# Editing a minibinder against H/ACA ribonucleoprotein complex subunit 2

The target was H/ACA ribonucleoprotein complex subunit 2, from Mesangiospermae.

Target sequence: MGSDSEVEKSGQKEKKKVFALAPIAKPLAGKKLNKRIFKLVRRAAEKKCLKRGVKEVVKSIRRGQKGVCIIAGNISPIDVITHVPILCEDAEIPYIYVSSKEDLANAGATKRPTCCVLVQTKPAKGELSPEDQEKLKTDYDQVVSEVGEMASSMF

Starting binder sequence: HSEEEEFLELVRGVIRRKMRYIRENINEEEKLREGLRRLKVMREFLKEIILIYPHNKEFKELKAEADEVIKMAEEKLNQ

Backbone model:
């Protein structure tokens, strides 16, 4: 409720909406890429190939693990979350923003809002069946490719 | 704060590695373009960080270093 000081009822302020996105929340996934991202996140969660939350993601990156990082853009990057994209840039881990931490949590099969996840293609323990590995890798590669294309076109 | 100092060291290290990459690859157009893009991303983060820590001159000085390297790289690519 807090920021209604802008009480803009005129048509040009119809979105109390993108306010949650910082300028640095780029690249931001569009509608089609969002669907692919959430499909990938759900599959990774089902196959135990998903790290959730800032601490777990940071620990994985510092250990040299790879993946694609999905960050919620409706959490202020001014807070703690700015560490994650900086670490991703340093480790050359592809990353992309989605607009809602609630949607990210739902895709990752958790009841708590989740500010970021790291999608991997191998579980911490065991092996996936060849069929499951192929499905996960296919979804993963598609998302990584699209994220890379968006990142390359930004500057 | 000790958290602020740790964060400064992280940011400084990353940005200086990105600047070094540009200098080491100044004559390789594809690598220079990629390094420039990555340093510009870091500069955008630095703008946000300066808003969070406006009293810390070191973030501002680091941004000035990045600005100079970005200008150098852009001038090279326009040759």

Every structure and outcome here reflects a computed view of the interface rather than an experimental measurement.

## Step 1: R17K, M42H

Binder R17, on helix 1, formed a salt bridge with target D90, while M42, on helix 2, lay against target I86 and E89. Together, R17K and M42H were predicted to impair binding severely, and the starting design remained the baseline.

The variant could not be placed reliably on the target. Lysine keeps arginine's charge but has less reach, and histidine is more rigid and polar than methionine, so either edit could have spoiled the fit.

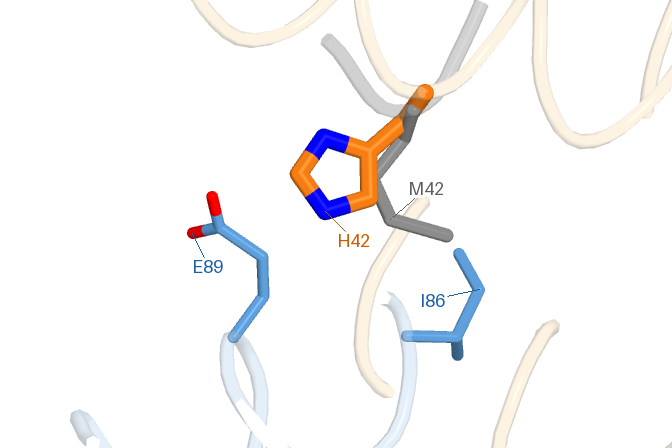
Binder edit M42H beside target I86 and E89, with the old side chain in gray, the new one in orange and target residues in blue. These views use one predicted model apiece and draw its polar contacts as dashes; some don't hold up in repeat predictions, and the text doesn't count them.

## Step 2: F7I, K40L, F45Y

On helix 1, F7 touched target T82, H83 and I86. On helix 2, K40 rested on target F155, and F45 on target I24, P85 and I86. The combination of F7I, K40L and F45Y underperformed in silico and was dropped.

I7 reached only target H83, L40 merely grazed target F155, and binder L10 lost target I86 and L87. Y45 kept the old ring's partners and added hydrogen bonds to target Y95 and the K26 backbone. Lost packing may have outweighed those gains.

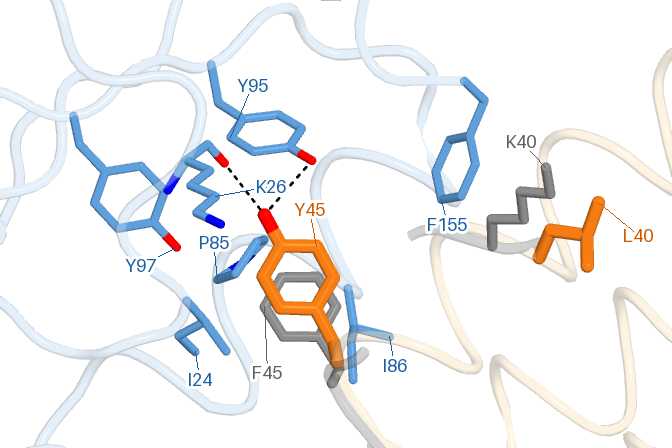
Binder edits F45Y and K40L with target I24, K26, P85, I86, Y95, Y97 and F155.

## Step 3: M19A

Binder M19, on helix 1, had no consistent contact with the target. M19A was computed to be favorable and entered the baseline.

A19 had no steady partner either, so direct contacts did not explain the gain. Alanine's strong preference for helices may have helped.

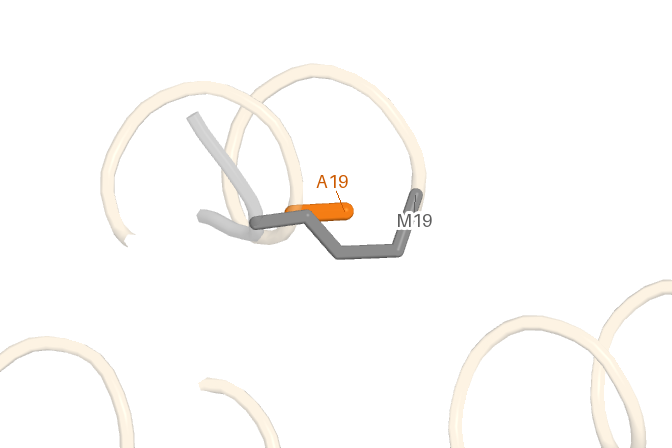
Binder edit M19A, with no target residue near enough to draw.

## Step 4: E48I

In the new baseline, E48 on helix 2 leaned on target P23. E48I left predicted binding essentially unchanged and was not kept.

I48 instead met target A20, I24 and I78. This nonpolar patch seemed to accept a hydrophobic side chain, but the exchange of partners brought no net benefit.

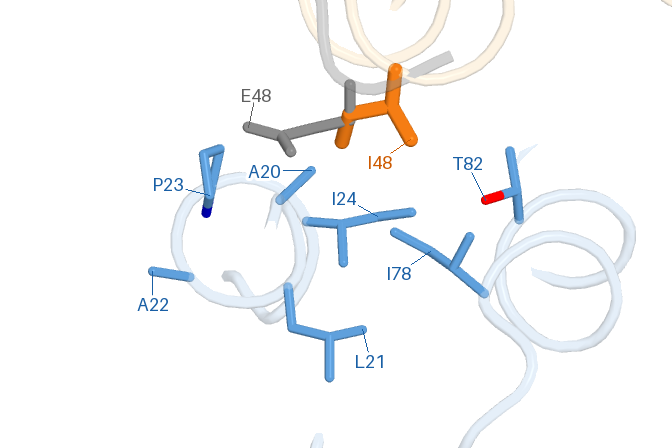
Binder edit E48I among target residues including A20, P23, I24 and I78.

## Step 5: F45V

The ring of binder F45 covered target P85 and I86. F45V was predicted to weaken binding sharply, so the baseline stood.

V45 touched only target I86, and binder R37 lost target F155. Valine was probably too short to fill the hydrophobic site, and its branching also suits helices poorly.

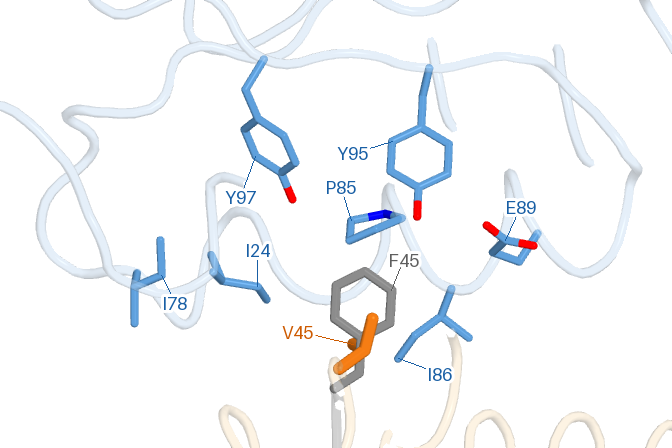
Binder edit F45V facing target residues including I24, P85, I86 and Y97.

## Step 6: L10G, V14L, Y53F

Along helix 1, L10 contacted target H83, I86 and L87, and V14 contacted target D90. Binder Y53, in a loop, had no lasting target partner. L10G, V14L and Y53F were computed to be strongly unfavorable as a set and were discarded.

No dependable binding arrangement emerged. Glycine removes the side chain and loosens helices, making L10G a plausible cause, although crowding by L14 or an effect of F53 could not be excluded.

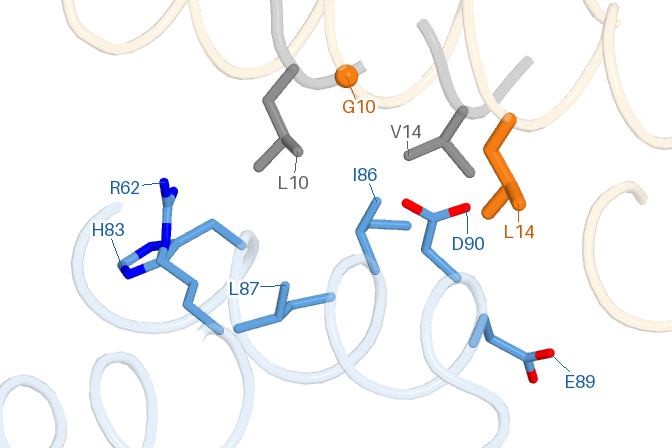
Binder edits V14L and L10G with target R62, H83, I86, L87, E89 and D90.

## Step 7: M42Q

Binder M42 sat against target I86 and E89. M42Q, which introduced a polar side chain of similar length, underperformed by a wide margin in silico and was not adopted.

Q42 hydrogen-bonded to the backbone of target I86, and the binder shifted. Its K18 traded a backbone hydrogen bond at target E89 for a salt bridge with target D90, its L10 left target I86, and its R37 left target F155. In this background, the new polar contacts apparently did not repay the lost packing.

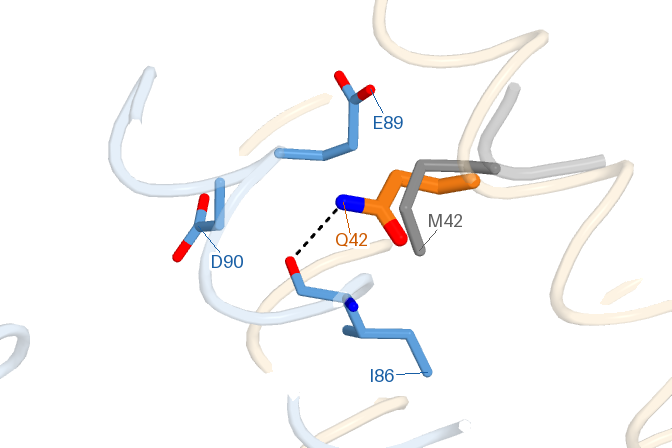
Binder edit M42Q near target I86, E89 and D90.

## Step 8: F7L, V41I, F45Y

Binder F7 touched target I86, V41 on helix 2 touched target E89 and F155, and F45 touched target P85 and I86. Combining F7L, V41I and F45Y was predicted to impair binding, and the baseline stayed as it was.

L7 moved to target H83, I41 added target M154, and Y45 added target I24 and a hydrogen bond to target Y97. Binder E3, however, came close to the likewise negative target D79. That repulsion or the extra bulk at position 41 may have been costly, but neither was isolated.

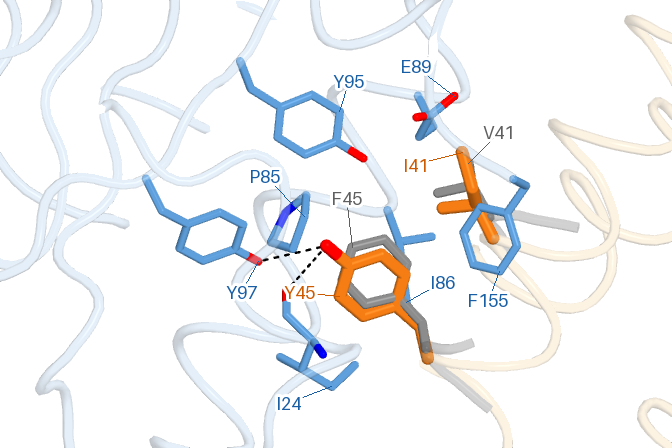
Binder edits F45Y and V41I with target residues including I24, P85, E89, Y97 and F155.

## Step 9: E3I, F7W, M42I

Binder E3, early in helix 1, had no regular target contact. F7 lay on target I86, and M42 on target I86 and E89. E3I, F7W and M42I were computed to be roughly neutral together and were not carried forward.

I3 remained unengaged, W7 spread across target D79, T82, H83 and I86, and I42 kept methionine's partners. The broader aromatic contact either added little or was offset by another edit.

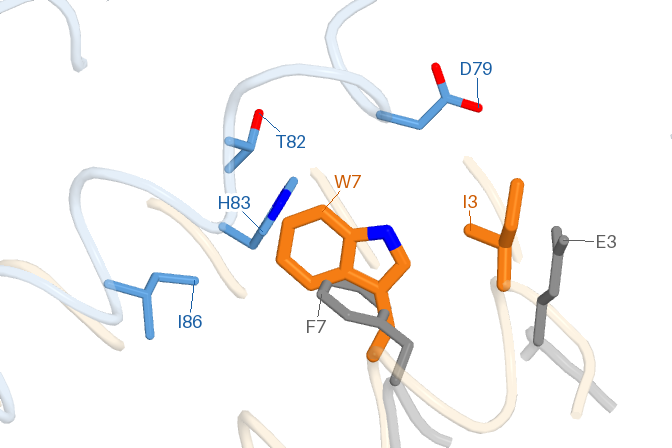
Binder edits F7W and E3I with target D79, T82, H83 and I86, the old binder superimposed on the new pose.

## Step 10: K40I

Binder K40 lay alongside target F155. K40I was computed to be unfavorable, and lysine stayed.

I40 still touched target F155, so the contacts offered no explanation. A flexible, charged side chain may simply have suited this helical position better than a branched hydrophobic one.

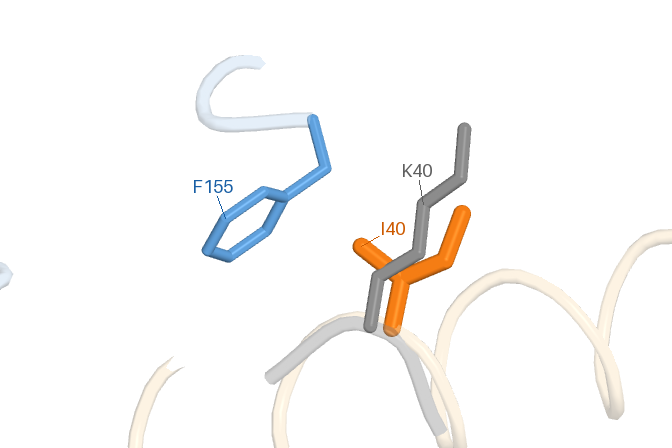
Binder edit K40I next to target F155.

## Step 11: K18I, I49E

K18, on helix 1, hydrogen-bonded to the backbone of target E89, while I49, on helix 2, only brushed target I86. With K18I and I49E, binding was predicted to weaken drastically, and both were rejected.

The binder's position became uncertain. Isoleucine cannot replace lysine's side-chain hydrogen bond, and E49 may have brought a negative charge too near hydrophobic surface and target D79. Either could have been responsible.

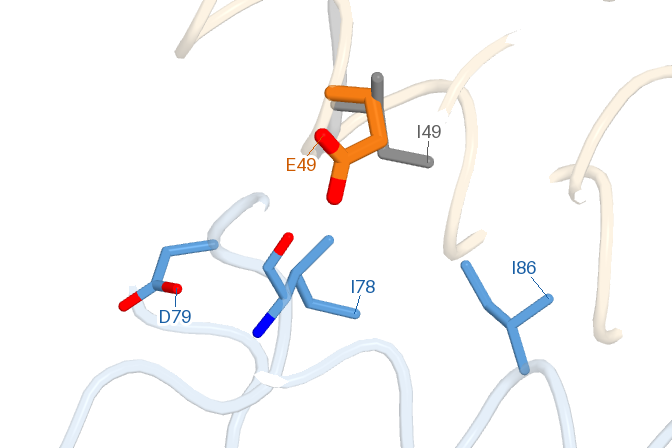
Binder edit I49E with target I78, D79 and I86, the variant superimposed on the earlier design's pose.

## Step 12: F7L, V14A, F45Y

Binder F7 contacted target I86, V14 contacted target D90, and F45 contacted target P85 and I86. The variant with F7L, V14A and F45Y outperformed the baseline in silico and replaced it.

The binder settled into a shifted position, with L7 on target H83 and A14 still on target D90. Y45 nestled among target I24, T82, P85 and I86, hydrogen-bonding to target Y97 and the I24 backbone. Binder L10 moved to target R62, V11 picked up target I86, and K18 lost its hydrogen bond.

Step 8 had also contained F7L and F45Y, so the difference lay in adding V14A, omitting V41I, or both. A smaller residue at position 14 may have let the helices seat more comfortably.

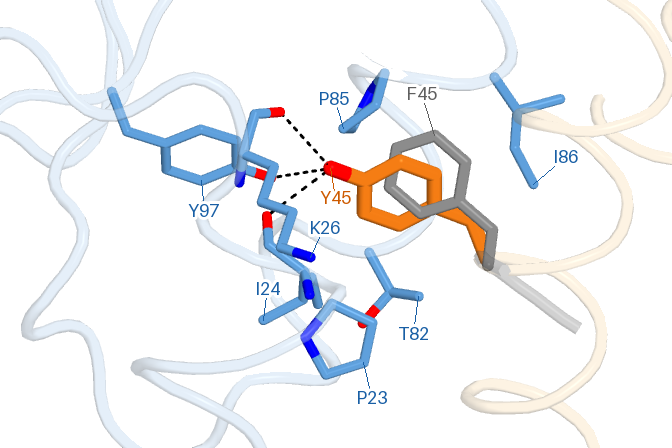
Binder edit F45Y among target residues including I24, T82, P85, I86 and Y97.

## Step 13: R17M, R38I

Binder R17 paired with target D90. On helix 2, R38 formed a salt bridge with target E89 and also lay against target E92. R17M with R38I was computed to be highly unfavorable, and both arginines were retained.

The prediction gave no trustworthy complex. Removing the positive charges facing this acidic patch was the likely cause, though the share of each arginine remained unknown.

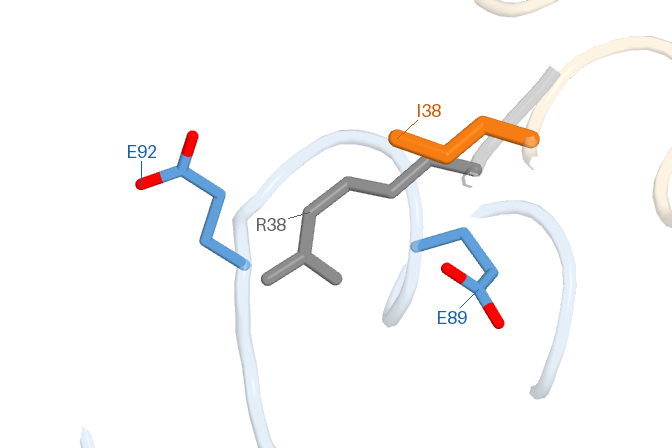
Binder edit R38I opposite target E89 and E92.

## Step 14: K18H, I52Y

Binder K18 now only skimmed target E89, D90 and E92, while I52, late in helix 2, rested on target D79. K18H with I52Y greatly underperformed in silico, leaving the baseline unchanged.

H18 touched target D90, and Y52 touched target I78. Binder L10 swung from target R62 back to target H83, I86 and L87, while M42 lost target I86 and R38 lost its packing against target E89. One or both new rings may have disturbed the seating reached in step 12.

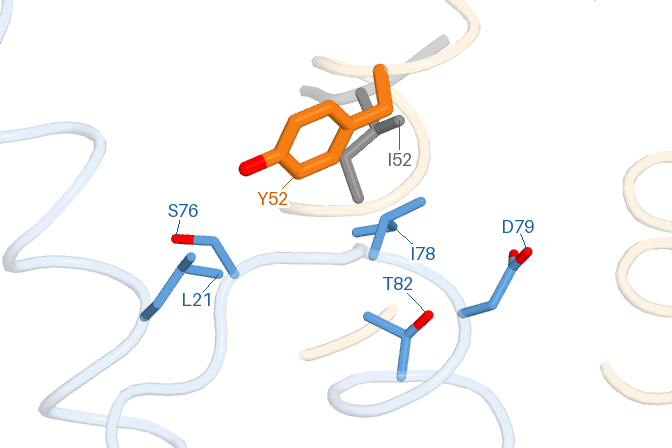
Binder edit I52Y with target L21, S76, I78, D79 and T82.

## Step 15: M42Q, E48L

Binder M42 contacted target I86, E89 and D90, whereas E48 made only glancing contact with target F19, P23 and T82. M42Q and E48L were jointly predicted to strengthen binding, and both joined the baseline.

Q42 hydrogen-bonded to the backbone of target I86 while staying packed against target I86 and E89. L48 covered target I24 and T82. M42Q alone had been strongly unfavorable in the step 7 prediction, so the shifted interface may have accommodated glutamine better, or leucine's packing may have paid for it.

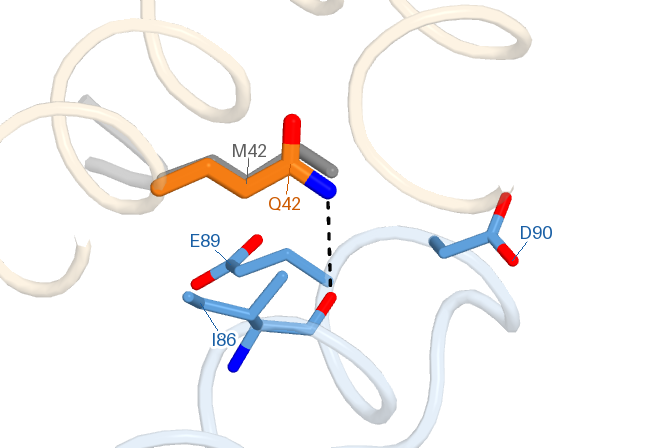
Binder edit M42Q alongside target I86, E89 and D90.

## Step 16: L7I

Binder L7 leaned on target H83. L7I made no appreciable difference in silico, and leucine was kept.

I7 held the same partner, suggesting that either isomer could serve here. Elsewhere, binder L10 gained target L87, K18 lost a salt bridge with target E92, and R37 lost target F155.

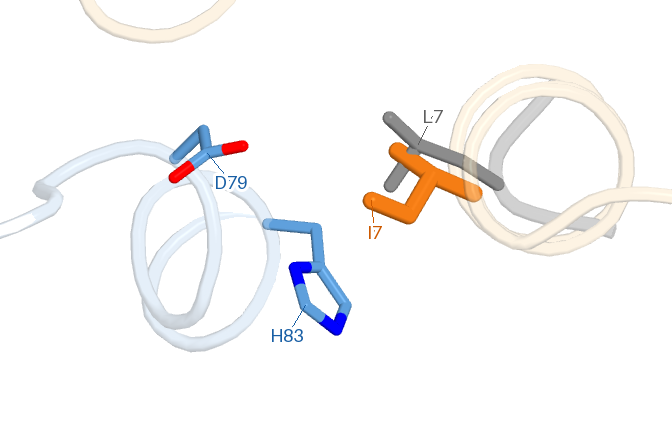
Binder edit L7I near target D79 and H83.

## Step 17: K18N, Q42H

Binder K18 formed a salt bridge with target E92, and Q42 touched target I86 and E89 while hydrogen-bonding to the former's backbone. K18N and Q42H together were predicted to impair binding heavily, and neither was kept.

No well-defined placement was found. Asparagine lacks lysine's charge and reach, and histidine may not have matched glutamine's geometry. H42 had also appeared in the similar result of step 1, but was never tested alone.

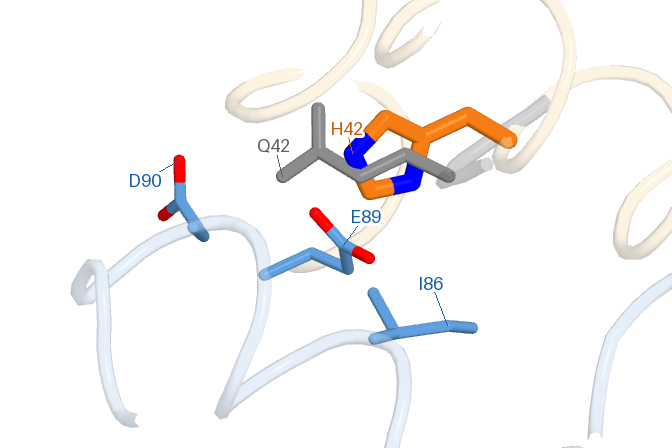
Binder edit Q42H with target I86, E89 and D90.

## The final design

The best design came from step 15 and carried F7L, V14A, M19A, M42Q, F45Y and E48L. It far outperformed the starting design in silico, and its interface was predicted with confidence.

Final binder sequence: HSEEEELLELVRGAIRRKARYIRENINEEEKLREGLRRLKVQREYLKLIILIYPHNKEFKELKAEADEVIKMAEEKLNQ

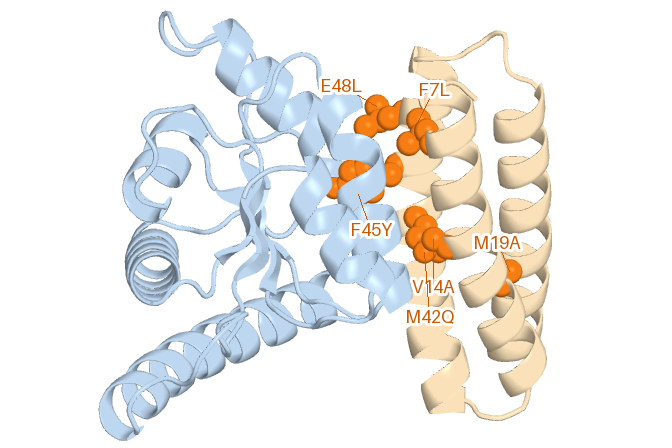
The whole final complex, with the target in pale blue, the binder in pale orange and side chains that differ from the start as orange spheres.

## What this target wants from a binder

The predictions favored a pair of helices covering the hydrophobic surface around target I24, P85 and I86, with positive charges facing target E89, D90 and E92.

On the hydrophobic side, they favored an aromatic ring at binder position 45. Tyrosine added hydrogen bonds there, although it was part of a gain only in the combination containing A14. The best design supported it with aliphatic side chains at positions 10, 11, 41, 48, 49 and 52. Position 7 accepted leucine or isoleucine. Position 42 depended on context: methionine served, isoleucine appeared in a neutral combination, and glutamine was favored only alongside L48 in the shifted interface.

On the charged side, the predictions favored keeping binder R17, K18 and R38. Every variant that altered one of them fared far worse, though always with another edit present.

The clearest edits to avoid were F45V and K40I, each computed to be unfavorable alone. Glycine at 10, histidine at 42, glutamate at 49 and tyrosine at 52 were also suspect, but only from combined edits. Added contacts did not reliably improve predicted binding, and their value seemed to depend on how both helices sat on the target.